# Designing a minibinder for a putative GTP diphosphokinase

A binder at this site had to cover a patch of leucine, alanine and proline while accommodating the acidic, basic and polar side chains around it. The target was a putative GTP diphosphokinase from Pseudorhizobium, and the starting design was a 70-residue minibinder that met it with two helices.

Target sequence: MNSDVAHAREIAEAALAGRVKKGGEPLLEHVARVAASVADEIEQIIAWLHDVPENAPEWTLERLHQEGFAPAVLAAVDALTRREGESHADLVRRAAANPLARKVKLADLRDNLATAERTGGDGEKYRNGLRLLEA

Starting binder sequence: MEKTPKEQYEEAEKEMDEHFKQVAEEDKKNPEKAEKQRPRNRKELEKYLDKFYKAQAAYVKSLEEEEKRR

Predicted starting complex, target first:
Amino acid sequence: MNSDVAHAREIAEAALAGRVKKGGEPLLEHVARVAASVADEIEQIIAWLHDVPENAPEWTLERLHQEGFAPAVLAAVDALTRREGESHADLVRRAAANPLARKVKLADLRDNLATAERTGGDGEKYRNGLRLLEA
Amino acid sequence: MEKTPKEQYEEAEKEMDEHFKQVAEEDKKNPEKAEKQRPRNRKELEKYLDKFYKAQAAYVKSLEEEEKRR
């Protein structure tokens, strides 16, 4: 199965349209910055999709598979998607253990920390995540 | 004969792909039940994901060990 960065972006744009983060920023702006900060094409696909299942439940991993994304890509997206009852630290450890998800999670934490610092928010969760990932 | 870490990784990926295809066929045959089946399907997928994660970790570790021998 072929995966394509443009297809992943189109899905994210459709799935996340109109959604905002705390502070009012469109969620798509965060996702686009994360995708722009990774170089590898597979990582860019994962970055575009990484918030999709969490924020648009109709976009299940099964549906993404029907769109042509390989199981390894979908497993990396899952590794970036928080499970019910999972601590943030355990999510970071799970993403760090996945070689396709690791750089995406690093970019994700960096973007969220920068946003928290810019907006006067609490960045401690993201600093802790970076320590776990970079250790 | 024992499978290599690469073979175990490829097998786990193939099994997960087959699971996705099976769910898609079930949803086509019974579209009215697709939404009701999502929690069961997700629970089943998590078993395939967990197997894949373990196989992936073992495969990555084997590649790192090969790199150290060069």

All structures and binding outcomes here were predicted, not measured. At each step, a script chose swaps and applied them to the baseline, meaning the best design so far. Swapped residues always belonged to the binder, and the partners they touched belonged to the target.

Step 1. The swaps were phenylalanine 20 to leucine in helix 1 and valine 60 to isoleucine in helix 2. Phe20 had rested against target Leu61, Glu62, His65 and Leu74, and Val60 against Pro99. The variant ranked lower and was dropped. Leu20 reached only Glu62 and His65, while Ile60 kept Pro99. Lost hydrophobic contact may have been the cost, though the swaps were not separated.

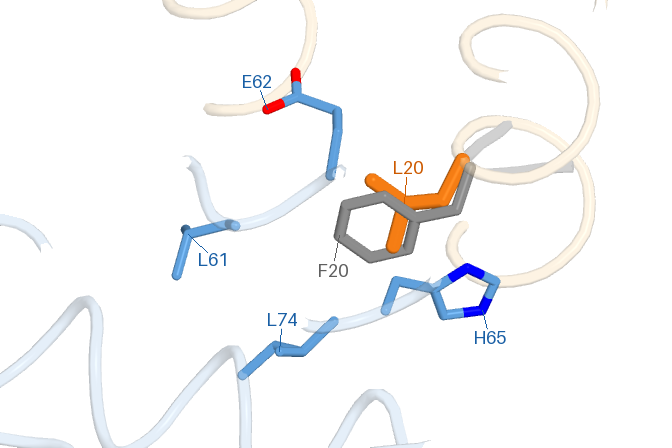
Phenylalanine 20 to leucine beside target Leu61, Glu62, His65 and Leu74, with the old side chain gray, the new one orange and target residues blue. In every panel, a dashed line is a polar contact in that particular model; some don't hold up in repeat predictions, and the text doesn't count them.

Step 2. Helix 2 received arginine 38 to lysine and tyrosine 53 to asparagine. Arg38 had touched target Thr60, while Tyr53 had lain against Ala75 and hydrogen-bonded to its backbone and to Asp78. The ranking hardly moved, so the baseline stayed. Lys38 found no steady partner, and Asn53 bonded to target Asn98 instead. Gains and losses may have cancelled.

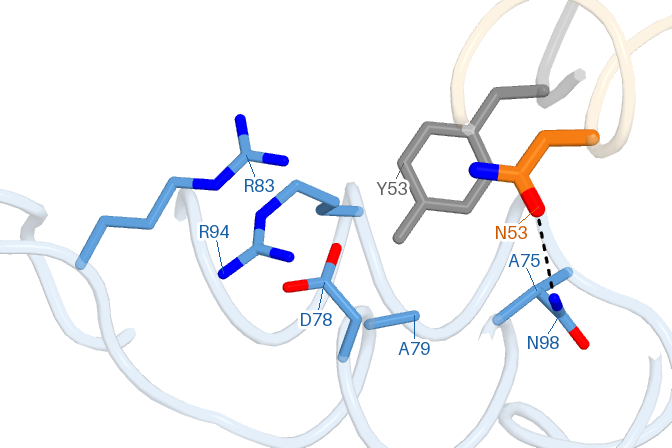
Tyrosine 53 to asparagine, with target Ala75, Asp78 and Asn98.

Step 3. Aspartate 27 to asparagine came with tyrosine 53 to threonine. Asp27, in helix 1, had lacked a steady partner, whereas Tyr53 had engaged target Ala75 and Asp78. This design was predicted to bind better, and both swaps entered the baseline. Thr53 nestled against target Asn98 and hydrogen-bonded to it, Asn27 remained free, and binder Glu46 gained a salt bridge to Arg83. A compact polar residue may have seated helix 2 better, although removing a negative charge at 27 could also have helped.

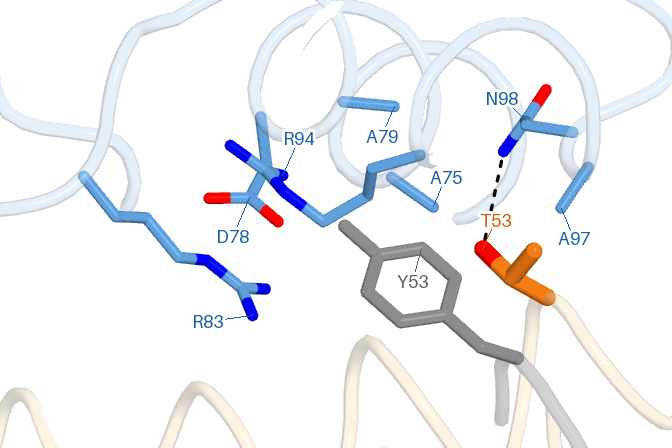
Tyrosine 53 to threonine, with target Ala75, Asp78, Arg83 and Asn98.

Step 4. The script changed phenylalanine 20 to aspartate and glutamate 46 to glutamine. Phe20 had covered target Leu61, Glu62, His65 and Leu74, and Glu46, in helix 2, had paired with Arg83. Predicted binding was far weaker, and neither swap was kept. Asp20 held only His65, and Gln46 hydrogen-bonded to Asp78. A carboxylate probably suited neither the target's leucines nor its Glu62, and the lost salt bridge may have added to the cost.

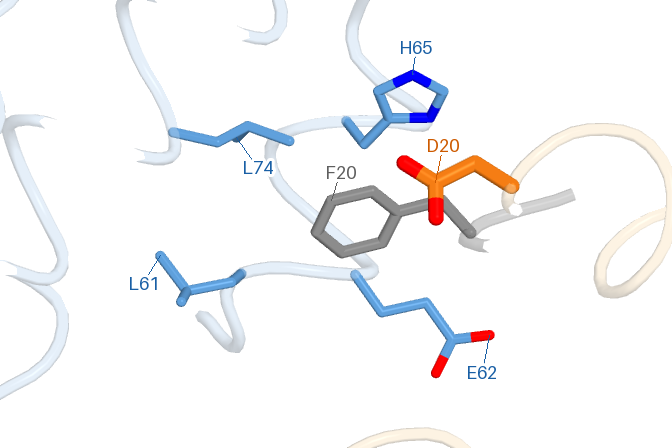
Phenylalanine 20 to aspartate, with target Leu61, Glu62, His65 and Leu74.

Step 5. Next came glutamate 13 to phenylalanine in helix 1 and alanine 57 to valine in helix 2. The old residues had touched target Pro71 and Pro99, respectively. The pair greatly underperformed in silico and was discarded. Each new side chain met the same proline as before, so the contacts did not explain the drop.

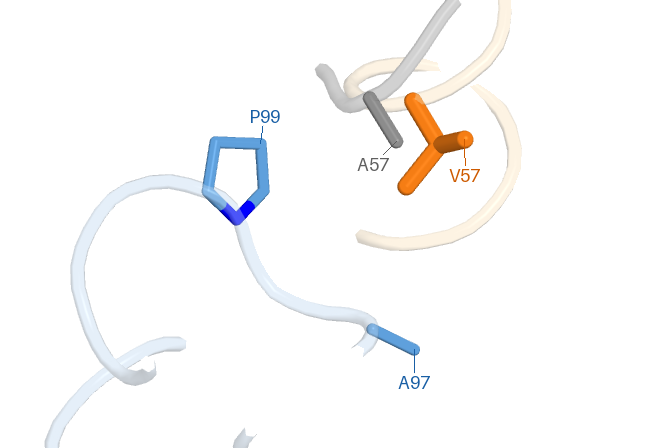
Alanine 57 to valine, with target Ala97 and Pro99.

Step 6. Glutamate 13 to valine accompanied aspartate 50 to glutamate. Glu13 had leaned on target Pro71, and Asp50, in helix 2, had formed a salt bridge with Arg83 while lying near the like-charged Asp78. Predicted binding was about the same, leaving the baseline in place. Val13 kept Pro71, but Glu50 had no stable contact. Relief from repulsion may have offset the lost attraction.

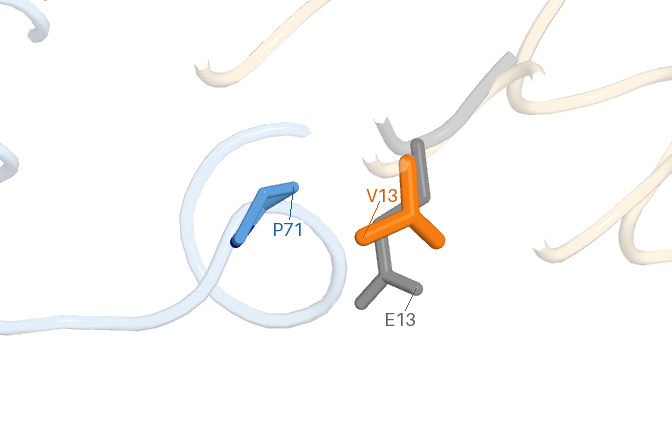
Glutamate 13 to valine, with target Pro71.

Step 7. This step combined leucine 49 to asparagine with aspartate 50 to glutamate. Leu49, in helix 2, had spanned target Leu61, Ala75 and Asp78, and Asp50 had paired with Arg83. The swaps were expected to reduce affinity sharply and were rejected. Asn49 kept Ala75 and hydrogen-bonded to Asp78 but lost Leu61, while Glu50 again sat free. Since Glu50 had been tolerated in step 6, the missing hydrophobic side chain at 49 was the likelier cause.

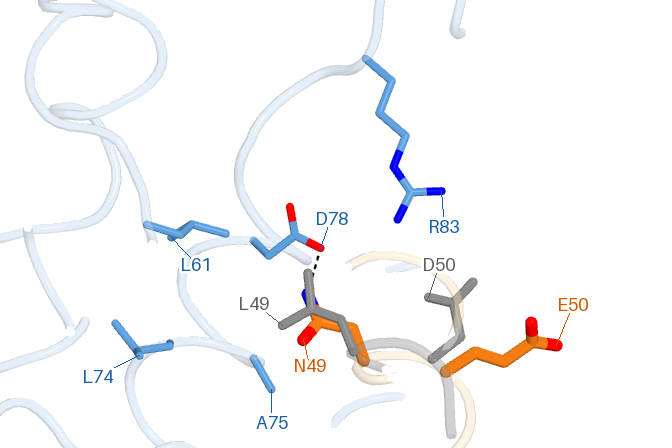
Leucine 49 to asparagine and aspartate 50 to glutamate, with target Leu61, Ala75, Asp78 and Arg83.

Step 8. The swaps were aspartate 17 to glutamate and threonine 53 to glycine. Asp17, in helix 1, had hydrogen-bonded to target His65, and Thr53 to Asn98. The design ranked far lower, and the baseline held. Glu17 preserved its bond and added contact with Pro71, whereas Gly53 only grazed Ala97 and Asn98. Glycine was the more plausible culprit, since it removed the side chain that held Asn98 and tends to destabilize helices.

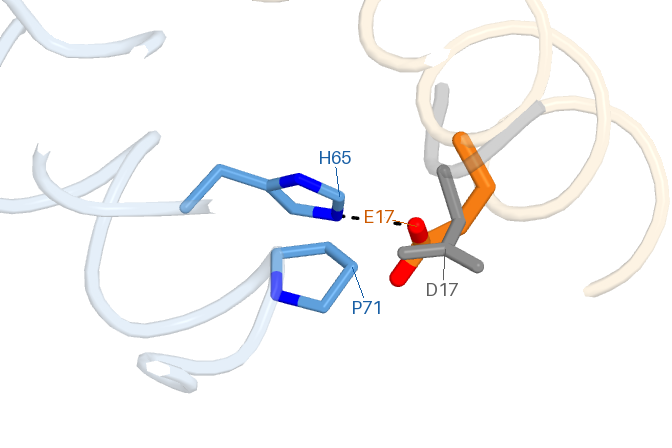
Aspartate 17 to glutamate, with target His65 and Pro71.

Step 9. Glutamate 13 to phenylalanine was paired with glutamine 56 to phenylalanine. Glu13 had touched target Pro71, and Gln56, in helix 2, had touched Pro99. The variant was predicted to bind worse and was set aside. Both proline contacts survived, and Phe56 also reached Leu100, so the contacts offered no clear reason. Phe13 was shared with step 5, hinting that a bulky ring fitted poorly there.

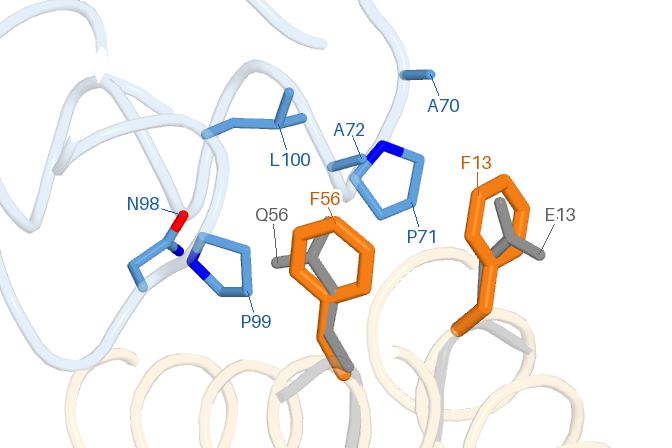
Glutamine 56 to phenylalanine and glutamate 13 to phenylalanine, with target Pro71, Pro99 and Leu100.

Step 10. The script changed glutamate 46 to aspartate and alanine 57 to glycine. Glu46 had bridged to target Arg83, and Ala57 had met Pro99. The result ranked level with the baseline, which was retained. Asp46 lay near the like-charged Asp78, Gly57 scarcely reached Pro99, and binder positions 46 and 50 both lost their salt bridges to Arg83. Those bridges apparently contributed little on balance.

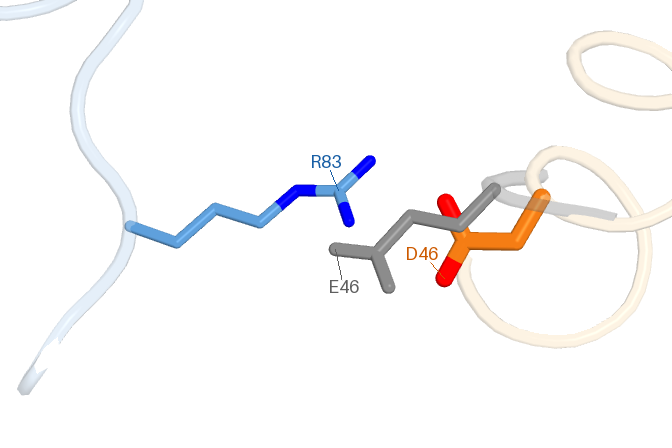
Glutamate 46 to aspartate, with target Arg83.

Step 11. Helix 2 received phenylalanine 52 to arginine and alanine 57 to glycine. Phe52 had covered target Pro71, Ala72 and Ala75, and Ala57 had touched Pro99. This variant ranked far lower and went no further. The binder could not be placed reliably on the target, so no new contacts could be read. With Gly57 tolerated in step 10, the probable cause was a charge replacing an aromatic ring on a nonpolar surface.

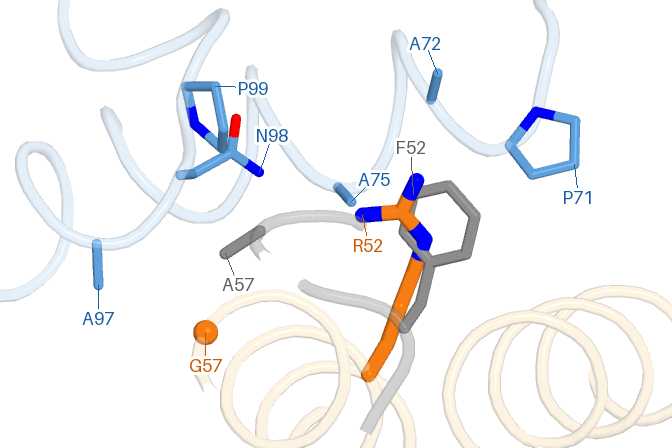
Phenylalanine 52 to arginine and alanine 57 to glycine, with target Pro71, Ala72, Ala75 and Pro99.

Step 12. Helix 1 received phenylalanine 20 to leucine and valine 23 to leucine. Phe20 had contacted target Leu61, Glu62, His65 and Leu74, while Val23 had no steady partner in the baseline. The design was predicted to bind more tightly and became the new baseline. Leu20 kept all but Leu74, and Leu23 reached Glu62. Binder Asn27 now hydrogen-bonded to Glu62, and binder Ala24 and Arg38 met Gln66 and Thr60, respectively. Leu20 had missed Leu61 in step 1, so its fit probably depended on the rest of the binder.

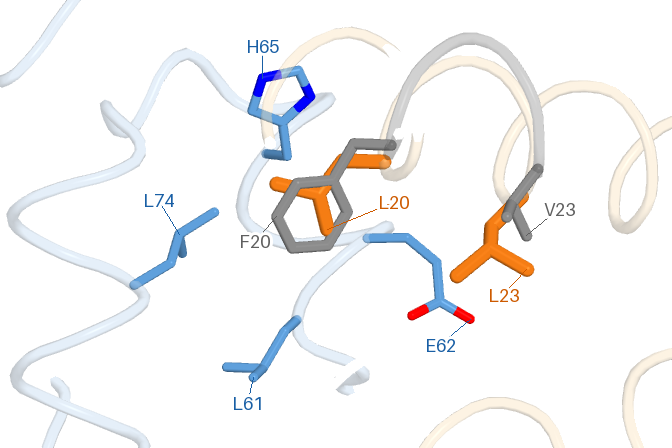
Phenylalanine 20 to leucine and valine 23 to leucine, with target Leu61, Glu62, His65 and Leu74.

Step 13. Lysine 21 to threonine came with lysine 54 to alanine. Lys21, in helix 1, had lain against target His65, and Lys54, in helix 2, had made no lasting contact. Expected affinity was essentially unchanged, and neither swap was adopted. Thr21 merely brushed His65 and Ala54 stayed free, suggesting that neither lysine mattered much.

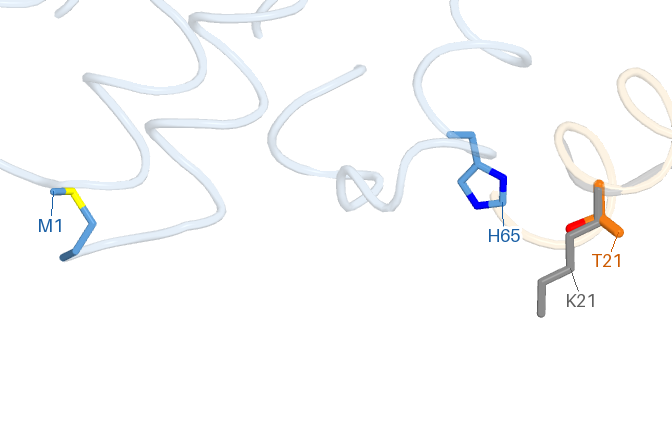
Lysine 21 to threonine, with target Met1 and His65.

Step 14. The swaps were leucine 20 to asparagine and arginine 38 to lysine. Leu20 had touched target Leu61, Glu62 and His65, and Arg38 had lain along the loop residues Pro57, Glu58 and Thr60. The variant was predicted to bind far more weakly and was dropped. Asn20 retained only His65, Lys38 left the loop, and binder Leu49 lost Leu61. As in step 4, a polar residue at 20 seemed unable to cover the hydrophobic patch, though Lys38 may have contributed.

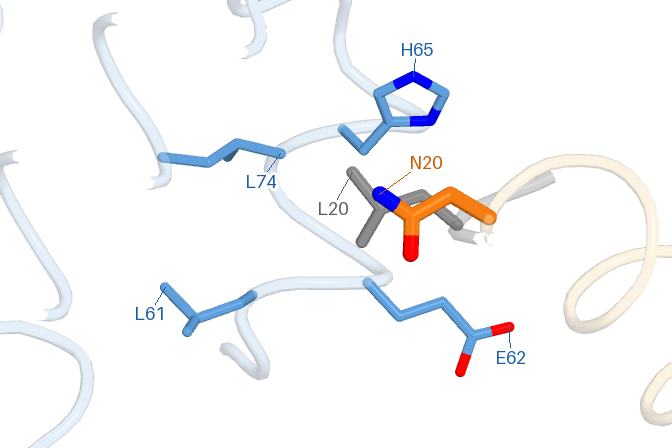
Leucine 20 to asparagine, with target Leu61, Glu62, His65 and Leu74.

Step 15. Next were lysine 29 to alanine in helix 1 and lysine 54 to alanine in helix 2. Neither lysine had engaged the target steadily. The design performed about equally in silico, so the baseline stood. The alanines found no partners either, as would be expected for positions outside the interface.

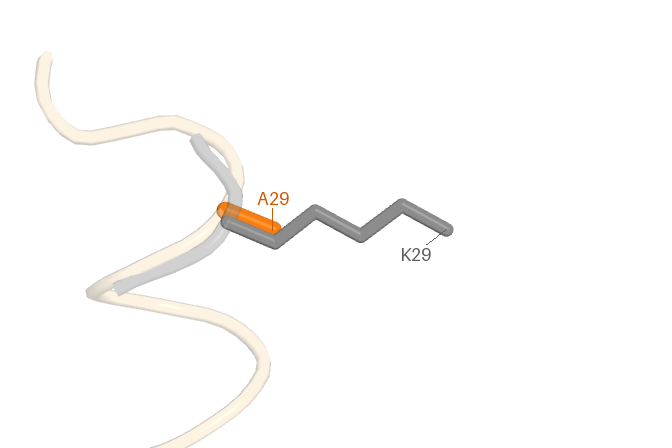
Lysine 29 to alanine, with no target residue near enough to be drawn.

Step 16. Aspartate 17 to serine accompanied glutamate 46 to isoleucine. Asp17 had hydrogen-bonded to target His65, and Glu46 had formed a salt bridge with Arg83. The ranking was much the same, and the swaps were not kept. Ser17 only skimmed His65 and Pro71, while Ile46 rested against Arg83 without a charge pair. Both polar interactions appeared dispensable.

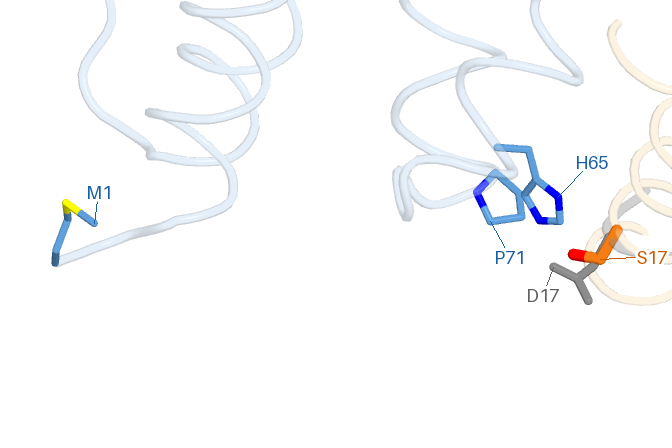
Aspartate 17 to serine, with target Met1, His65 and Pro71.

Step 17. This step combined methionine 16 to leucine with glutamate 46 to isoleucine. Met16, in helix 1, had sat against target Pro71, and Glu46 had paired with Arg83. Predicted binding showed no clear change, and the baseline remained. Leu16 and Ile46 touched the same partners, so another nonpolar side chain of similar size could apparently stand in for methionine.

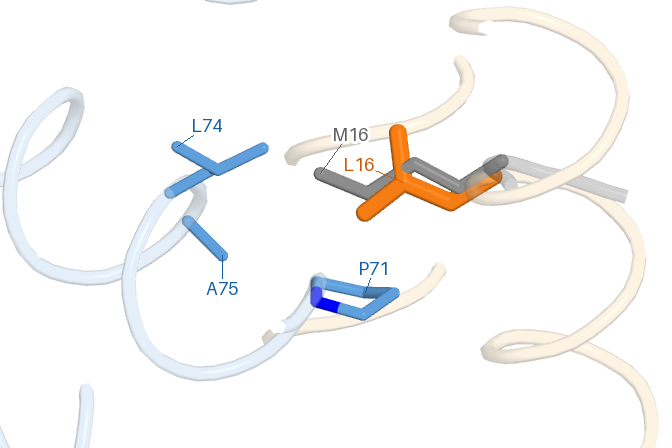
Methionine 16 to leucine, with target Pro71, Leu74 and Ala75.

Step 18. The script changed arginine 38 to lysine and threonine 53 to glycine. Arg38 had contacted target Pro57, Glu58 and Thr60, and Thr53 had bonded to Asn98. The pair underperformed in silico and was rejected. Lys38 hardly reached Pro57, Gly53 had no steady partner, and binder Leu20 lost Leu61. The result echoed the glycine in step 8, although weaker loop contact could also have mattered.

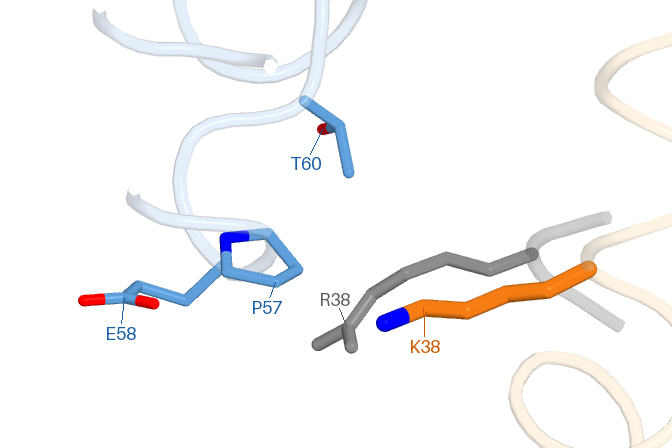
Arginine 38 to lysine, with target Pro57, Glu58 and Thr60.

Step 19. Glutamate 46 to arginine was paired with valine 60 to alanine. Glu46 had bridged to target Arg83, and Val60 had touched Pro99. These swaps were expected to reduce affinity and were not kept. Arg46 pressed against the like-charged Arg83, Ala60 lost Pro99, and binder Arg42 lost its salt bridge to Asp78. Repulsion, reduced packing or both could have been responsible.

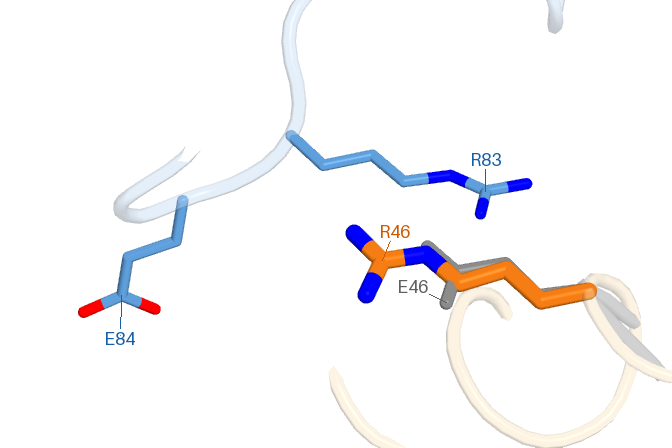
Glutamate 46 to arginine, with target Arg83 and Glu84.

The best design overall came from step 12. It carried phenylalanine 20 to leucine, valine 23 to leucine, aspartate 27 to asparagine and tyrosine 53 to threonine. It ranked far higher than the start, and its interface was predicted with confidence.

Final binder sequence: MEKTPKEQYEEAEKEMDEHLKQLAEENKKNPEKAEKQRPRNRKELEKYLDKFTKAQAAYVKSLEEEEKRR

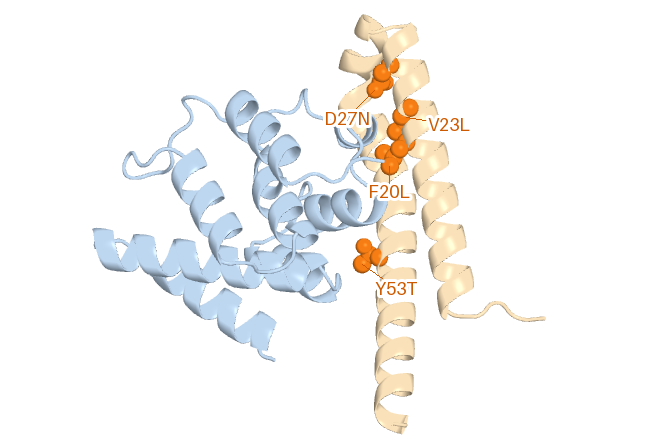
The final complex, with the target pale blue, the binder pale orange and the side chains that differ from the start as orange spheres.

For this target, the predictions favored a hydrophobic center built on binder positions 20, 49 and 52. That meant leucine or phenylalanine at 20 against target Leu61 and His65, leucine at 49 across Leu61 and Ala75, and phenylalanine at 52 over Pro71, Ala72 and Ala75. Binder Met16 and Leu45 added nonpolar contact alongside.

Around that center, the favored binder placed Leu23 and Asn27 at target Glu62, a small hydrogen-bonding Thr53 at Asn98, a long Arg38 along the Pro57 loop, and Val60 on Pro99. Swaps always came in pairs, so these individual roles remained inferences. Salt bridges to target Arg83 and the hydrogen bond to His65 seemed optional.

Above all, the predictions favored keeping polar or charged side chains out of binder positions 20, 49 and 52, even when they offered a new hydrogen bond. More tentatively, they argued against glycine at 53, phenylalanine at 13, valine at 57, and a positive charge at 46 facing target Arg83.